The target is DNA gyrase subunit A from Nocardioides sp. 616: MRDRDSEISASAQLQLARDELLVVEAVEAAASNAHGVLDVLLTSSDAESAVEALQEQFGLTQIQAHVVMDMQFRRVTQIERRKFRERCEALIERIRDIEAQTHRS

The starting binder is a nanobody: QVQLVETGGGLVQPGGSLRLSCTASGFTLKYFSVTWYRQAPGKQRELVAVIFGLSGDTNYTDSVRGRFTISRDNTKNMVYLQMNSLKPEDTAVYYCNVPSLDSWGQGTQVTVSS

A model of the two together, with the target as the first chain:
């Protein structure tokens, strides 16, 4: 059976994977340095200044800083951190696979 | 708590239109890519449309391109799927999904039948 109806273009698949990685990387990084993230939040006067501080202190994009601000606290548990790390690795590999496919065609 | 809720499904005649809504709670939707998937009985779940969080660009599978439009209303924290020129082949349960959070709604049934 052809699986034609389940696919969007390779460029769209690549963009989706890259967008997903940007978010998942931010969550993984923040969860892996939860003490540092929390310290920034506790010393900030409001959410807007916390977003700016996260960008400066952790090298996050504005979008990633907002992702971290909205992150559920449960993401800092050991099993959740491992899930996000594994997901980062899987996304990196998927991006490489998609890129290899586009060079062949 | 992160939740997605789909609404707007129903029974419609071939050639008709429906608008599905996906309401997000527990997170700010505008930063995330959102996808619509559908699953017909006995078939694999298939991607239908995507709206990208970083660029706001959209993309569609070939079977719906030109008939379906995905859009986002960030002030309401919602994503929509406008479905025009519906065919019996579009009959399925439709799900919205945020892949980066592995978050899915419960689905809404769309039935296209005379």
């Amino acid at each position: 059976m052809r699986d034609r109806d389940s696919e969007i273009s390779a460029s769209a698949q690549l963009q989706l994977a890259r967008d997903e990685l940007l978010v998942v990387e931010a969550v993984e990084a923040a969860a892996s340095n939860a003490h540092g993230v929390l310290d920034v939040l506790l010393t900030s006067s409001d959410a807007e200044s916390a977003v700016e501080a996260l960008q400066e202190q952790f090298g996050l994009t504005q979008i990633q800083a907002h992702v971290v601000m909205d992150m559920q606290f449960r993401r800092v548990t050991q099993i959740e951190r491992r899930k996000f790390r594994e997901r980062c690795e899987a996304l990196i590999e998927r991006i490489r696979d998609i890129e290899a496919q586009t060079h062949r065609s | 708590q992160v939740q997605l809720v789909e609404t707007g499904g129903g029974l419609v005649q071939p050639g008709g239109s429906l608008r599905l809504s996906c309401t997000a709670s527990g997170f700010t939707l505008k930063y995330f890519s959102v996808t619509w998937y559908r699953q017909a009985p006995g078939k694999q779940r298939e991607l239908v449309a995507v709206i990208f969080g970083l660029s706001g660009d959209t993309n569609y599978t070939d079977s719906v391109r030109g008939r379906f439009t995905i859009s986002r209303d960030n002030t309401k924290n919602m994503v929509y799927l406008q479905m025009n020129s519906l065919k019996p082949e579009d009959t399925a349960v439709y799900y919205c999904n945020v892949p980066s959070l592995d978050s899915w709604g419960q689905g809404t049934q769309v039935t296209v039948s005379s």

The site is largely helical, with hydrophobic target residues (L16, L22, V23, I63, V67) among polar ones (Q15, D19, E20, D70, Q72, R74, R75). The binder's CDR1 loop lies near target H66 and D70, CDR2 near Q15 and D19, and CDR3 near E20 and R87. Numbering is sequential along each chain and follows no antibody scheme.

All structures and binding effects here are computed predictions, not experimental findings. Each candidate carries substitutions in the binder and is compared with the template, the best design so far.

The first candidate is F27H in CDR1, where the phenylalanine has no lasting contact with the target. The variant shows poorer predicted binding and is set aside. It cannot be placed reliably on the target, so contacts offer no explanation.

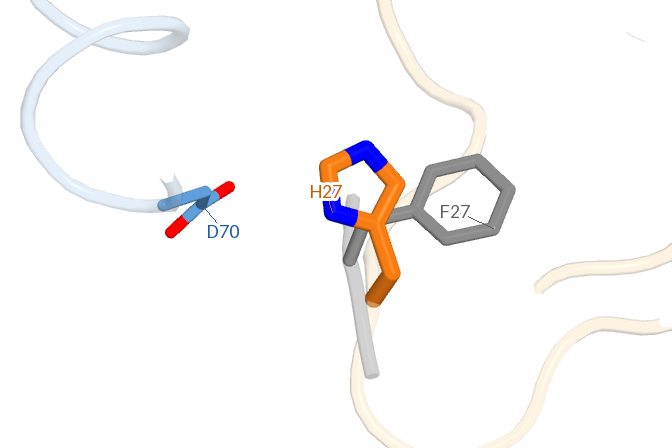
F27H is overlaid on the earlier pose near target D70, with the old side chain gray, the new one orange and target residues blue. The close-ups each come from a single predicted structure, whose polar contacts are dashed; the text follows the consensus of the predictions, so the two can differ.

L54N changes a CDR2 leucine that rests against target D19, L22 and I63. In predicted binding, it is an improvement, and it becomes the template. N54 keeps only I63, and binder V2 leaves target Q72. A polar amide may suit the neighborhood of charged D19, at least with this version of the loop.

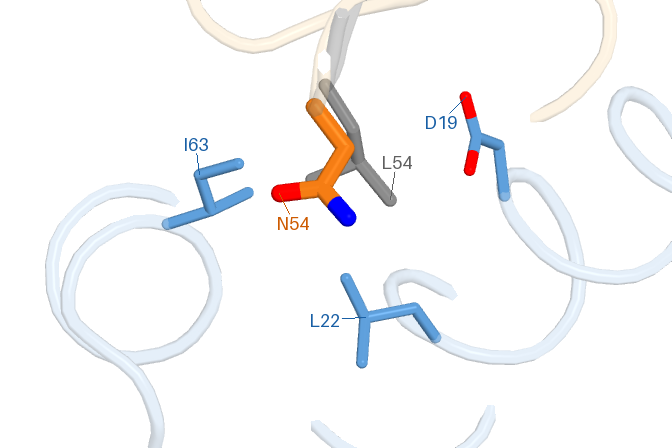
L54N is shown with target D19, L22 and I63.

Next, F27H is paired with S55N in CDR2. F27 has no steady partner, while S55 hydrogen-bonds to target Q15. Modelled affinity decreases, and the template stays. H27 finds no steady partner either, and N55 only grazes Q15. The lost bond is a tempting explanation, but this pair cannot separate the two effects.

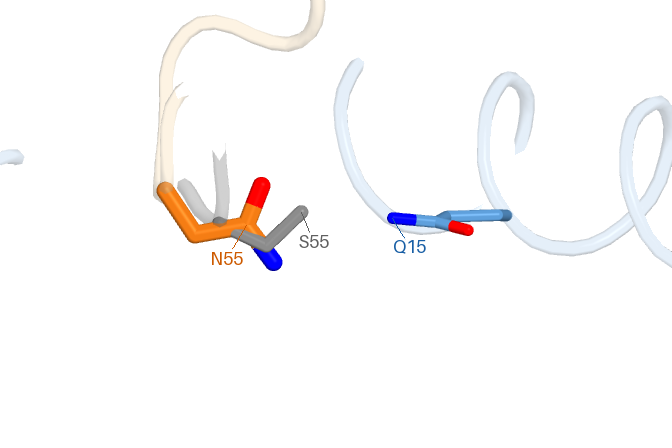
S55N is shown beside target Q15.

S55N alone replaces the same serine, the one bonded to target Q15. The variant shows essentially unchanged predicted binding and is not kept. N55 again only grazes Q15, so the bond appears dispensable, and H27 is the likelier cause of the previous loss.

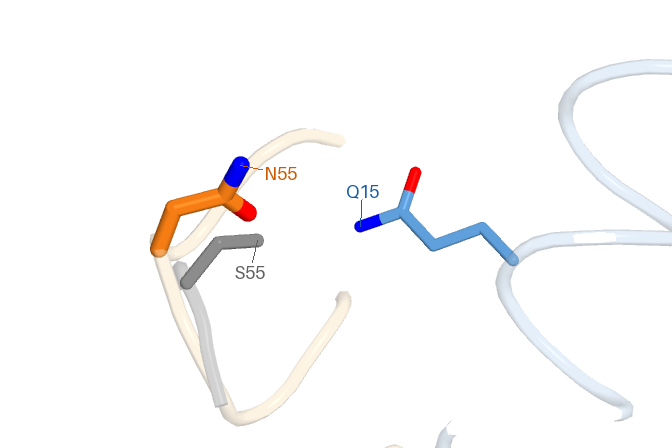
The single substitution S55N is shown with target Q15.

F52L and D57H both alter CDR2, where F52 lies against target A12, Q15 and L16, and D57 brushes Q15. In computed binding, the pair is a large step backward and is dropped. No reliable pose emerges. Losing the ring's packing may matter, but so may losing the aspartate.

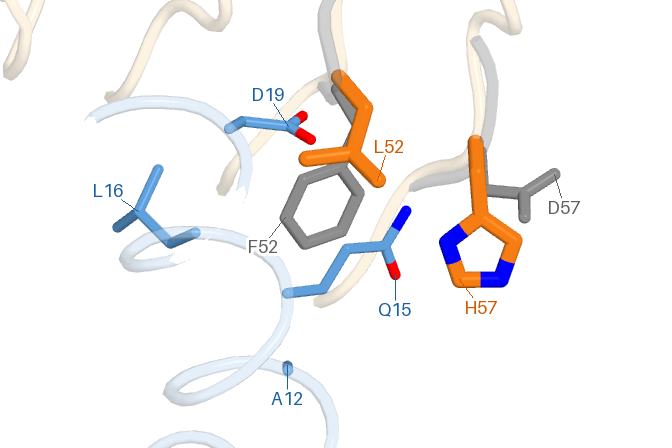
F52L and D57H are overlaid on the earlier pose near target A12, Q15, L16 and D19.

F27H with F52N replaces both the unengaged CDR1 ring and the ring covering target A12, Q15 and L16. Predicted affinity is roughly maintained, and the template stays. N52 packs against target D19 and hydrogen-bonds to it, while binder S33 loses its bond there. Binder V50 replaces T35 against target L16, and N54 reaches target L22. Gains and losses may cancel.

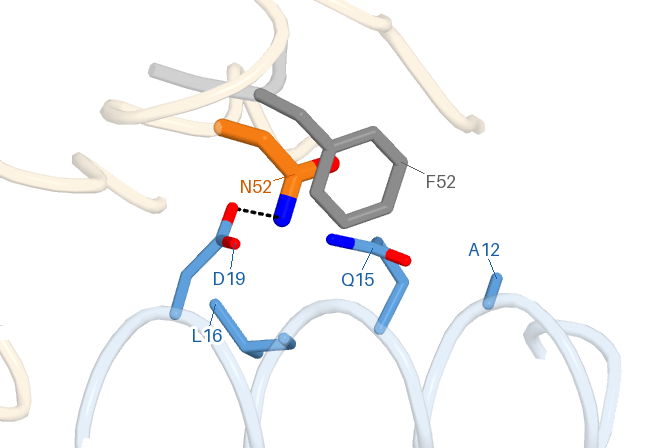
F52N is shown with target A12, Q15, L16 and D19.

F27S puts a small polar residue in place of the ring that has no steady target contact. The variant shows poorer predicted binding and is discarded. S27 just reaches target D70, and binder T35 leaves target L16. The ring may help shape CDR1, since a residue can matter without touching the target.

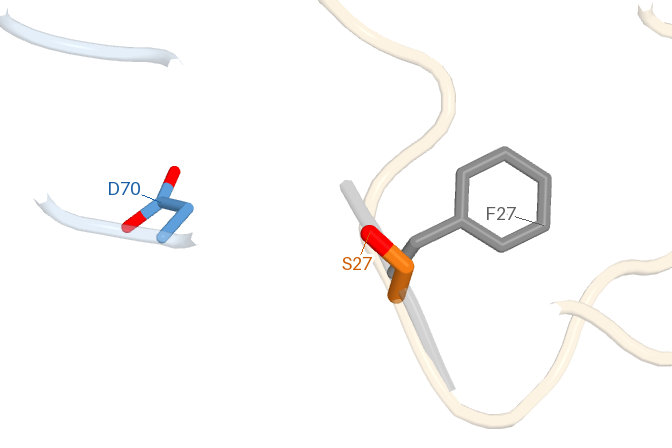
F27S is shown near target D70, with the old binder overlaid on the new pose.

Y31S and F32L remove neighboring CDR1 rings. Y31 contacts target I63 and hydrogen-bonds to H66, while F32 sits against target V23 and V67. In predicted binding, the pair is neither a gain nor a loss, and it is not kept. S31 retains I63, but L32 only skims the old partners. Binder T28 gains a backbone hydrogen bond to target D70, perhaps offsetting packing lost here and elsewhere.

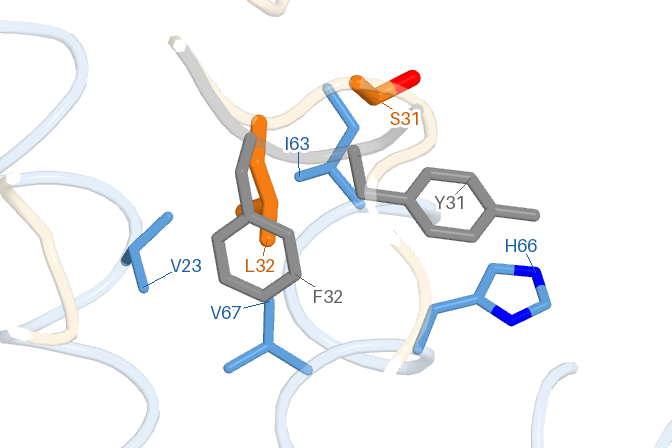
Y31S and F32L are shown with target V23, I63, H66 and V67.

F27Y adds a hydroxyl to the unengaged ring, while F52I replaces the ring on target A12, Q15 and L16. Modelled affinity increases, and both enter the template. Y27 brushes target D70, and I52 fits against Q15, L16 and D19. New hydrogen bonds join binder N54's backbone to D19 and binder D57 to Q15. CDR2 may be seated better, though neither substitution can be credited alone.

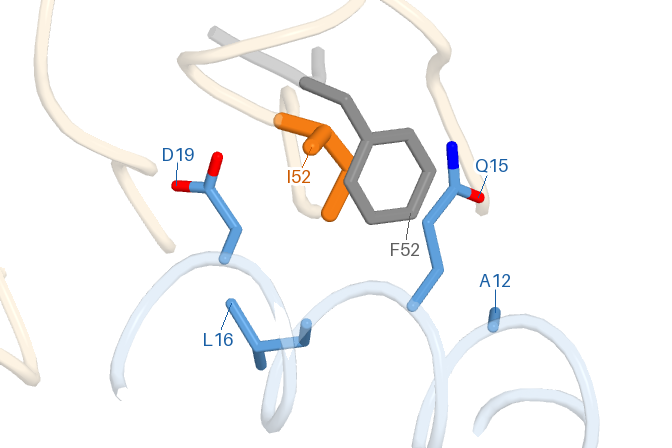
F52I is shown with target A12, Q15, L16 and D19.

I52N puts an amide where isoleucine meets target Q15, L16 and D19. The variant shows poorer predicted binding, so I52 stays. N52 touches Q15 and hydrogen-bonds to D19 but leaves L16, while binder S33 and N54 lose their bonds to D19. In this setting, the new bond probably does not repay those losses.

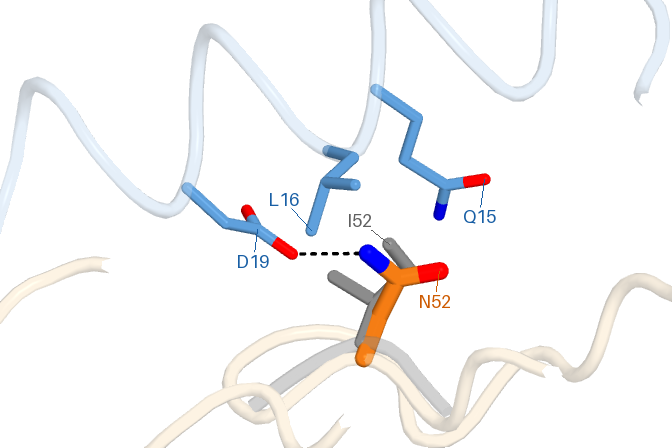
I52N is shown with target Q15, L16 and D19.

Y27H comes with N54L. Y27 brushes target D70, while N54 contacts target I63 and bonds to D19 through its backbone. In computed binding, this is a large step backward, and the template holds. H27 meets target Q72 and L54 touches only I63. The backbone bond disappears, as do binder Y31's bond to target H66 and S55's to Q15, suggesting a disturbance across both loops.

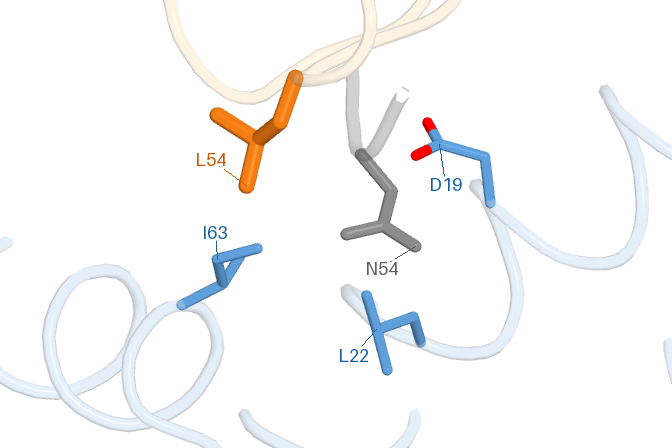
N54L is shown with target D19, L22 and I63.

I52N is now combined with N54L, replacing the isoleucine on target Q15, L16 and D19 and the asparagine on D19 and I63. Predicted affinity increases, and this becomes the template. N52 contacts L16 and hydrogen-bonds to D19, while L54 spreads across target D19, L22, V23 and I63. In CDR1, K30 gains a salt bridge to target D70, and Y31 gains target V23 but loses its H66 bond.

Since I52N alone was unfavorable, leucine appears to be the better neighbor for N52, although asparagine was better beside F52. The two positions probably set the loop's fit together.

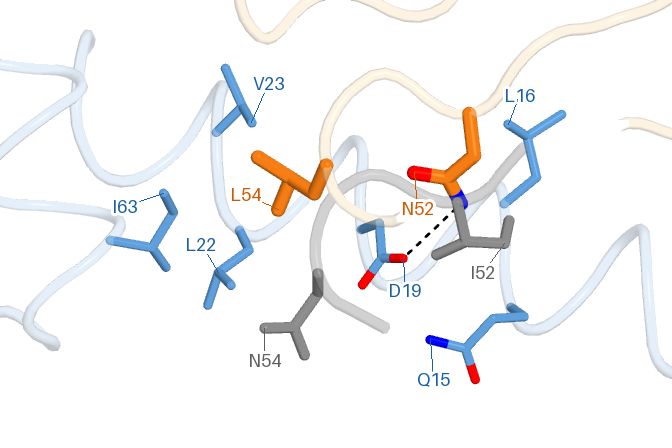
N54L and I52N are shown with target Q15, L16, D19, L22, V23 and I63.

Y27H changes a tyrosine that now lightly touches target Q72 and R75. The variant shows better predicted binding and becomes the template. H27 lies against target R74 and hydrogen-bonds to R74 and R75. Binder T28 engages target Q72, and F32 reaches target F84. The compact polar ring seems useful once the binder's pose brings partners within reach. This design differs from the much poorer Y27H and N54L candidate only in having N52 for I52.

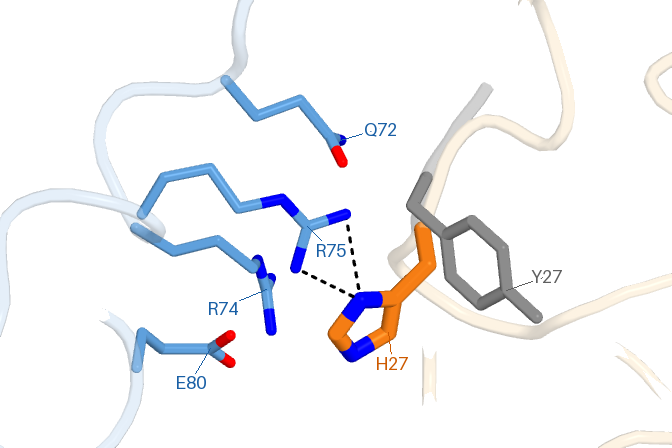
Y27H is shown with target Q72, R74, R75 and E80.

Y31D replaces a ring that rests on target V23, V67 and D70 and hydrogen-bonds to D70. In predicted binding, it is a large step backward and is dropped. With no reliable pose, the reason is uncertain. Serine was tolerated here in an earlier pairing, so repulsion from D70, or a greater need for the ring in this template, is plausible.

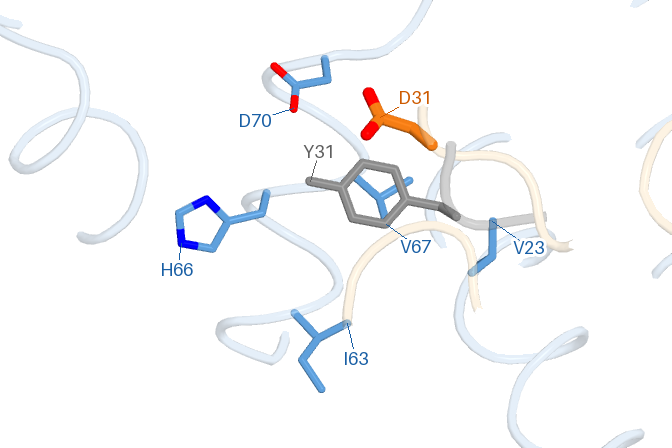
Y31D is shown with target V23, I63, H66, V67 and D70.

G26R and S33D add charges to CDR1. G26 bonds through its backbone to target Q72 and R74, and S33 grazes target L16. Modelled affinity is about maintained, and the template stays. R26 preserves those bonds, which need no particular side chain. D33 sits near the like-charged target E20, and binder H27 loses its R74 bond. The contacts do not explain why this costs so little.

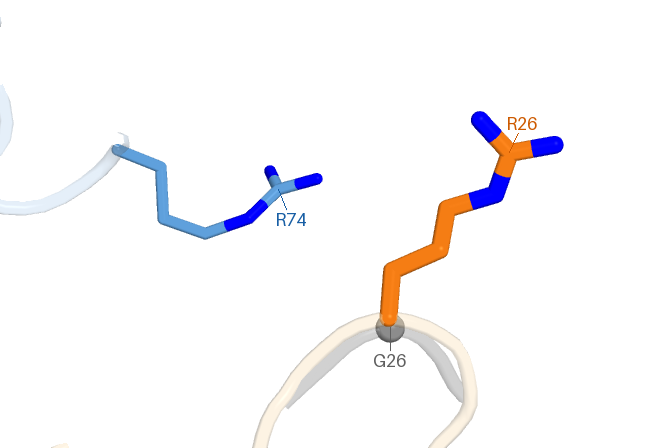
G26R is shown beside target R74.

H27N and N52H exchange the residues that hydrogen-bond to target R74 and R75 and to target D19, respectively. The variant shows far poorer predicted binding and is discarded. N27 holds only R75, while H52 still bonds to D19 and contacts target Q15 and L16. Binder Y31 leaves target V23, and T61 loses its bond to target E7. Shape probably matters alongside hydrogen bonding, though the blame cannot be divided.

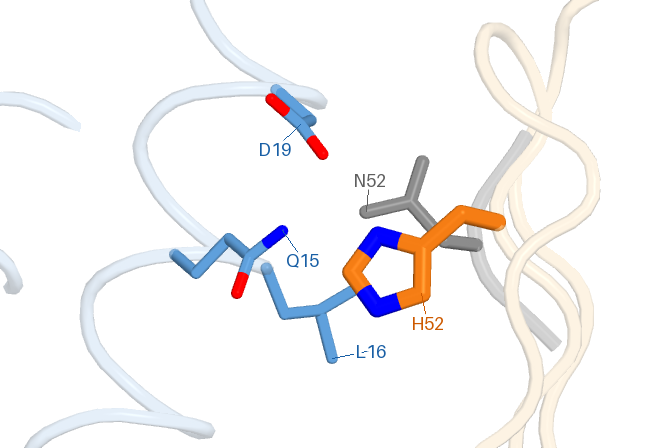
N52H is shown with target Q15, L16 and D19.

G26N and N52L replace the glycine bonded to target Q72 and R74 and the asparagine on target L16 and D19. In computed binding, the pair is a step backward and is not kept. N26 retains the backbone bonds. L52 lies against target Q15, L16 and D19, but its side chain cannot hydrogen-bond, and binder H27 loses its R74 bond. The missing D19 bond may contribute, though it is not tested alone.

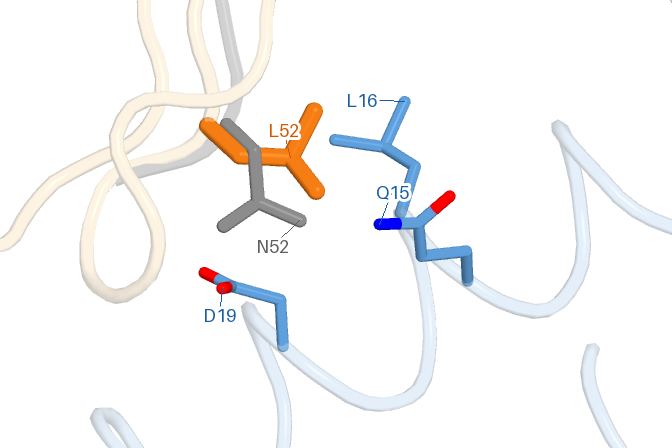
N52L is shown with target Q15, L16 and D19.

The best design overall is the template produced by the single Y27H substitution: QVQLVETGGGLVQPGGSLRLSCTASGHTLKYFSVTWYRQAPGKQRELVAVINGLSGDTNYTDSVRGRFTISRDNTKNMVYLQMNSLKPEDTAVYYCNVPSLDSWGQGTQVTVSS

It differs from the start only by F27H and F52N, yet its predicted binding is far better, and its interface is modelled with confidence.

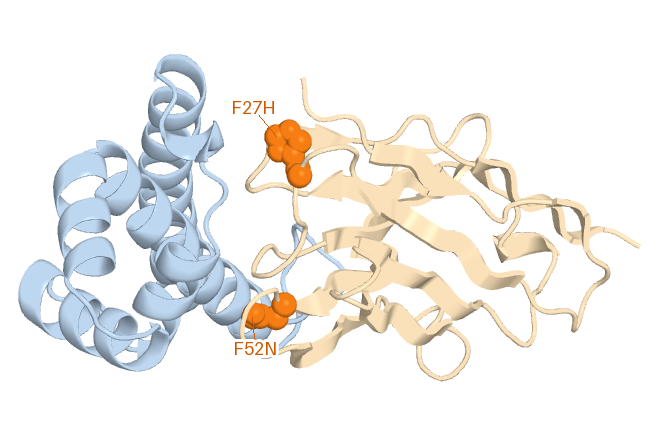
The whole final complex is shown with the target pale blue, the binder pale orange and side chains that differ from the start as orange spheres.

For this target, the predictions favor a combination of binder residues: a small amide at 52 to bond with target D19, a leucine at 54 to cover target L22, V23 and I63, and a histidine at 27 to engage target R74 and R75. These belong together, since the histidine brings no predicted gain in any candidate lacking either partner. Around them, binder Y31 supplies a ring against target V23 and V67, K30 a positive charge for target D70, and the backbone at 26 and 28 hydrogen bonds to target Q72.

The predictions tolerate asparagine at binder position 55 in an earlier template, and arginine at 26 paired with aspartate at 33. They disfavor aspartate at 31, serine at 27, and the tested pairs that put leucine or histidine at 52. They also favor retesting a substitution after other positions change, because the same residue can hurt in one template and help in another.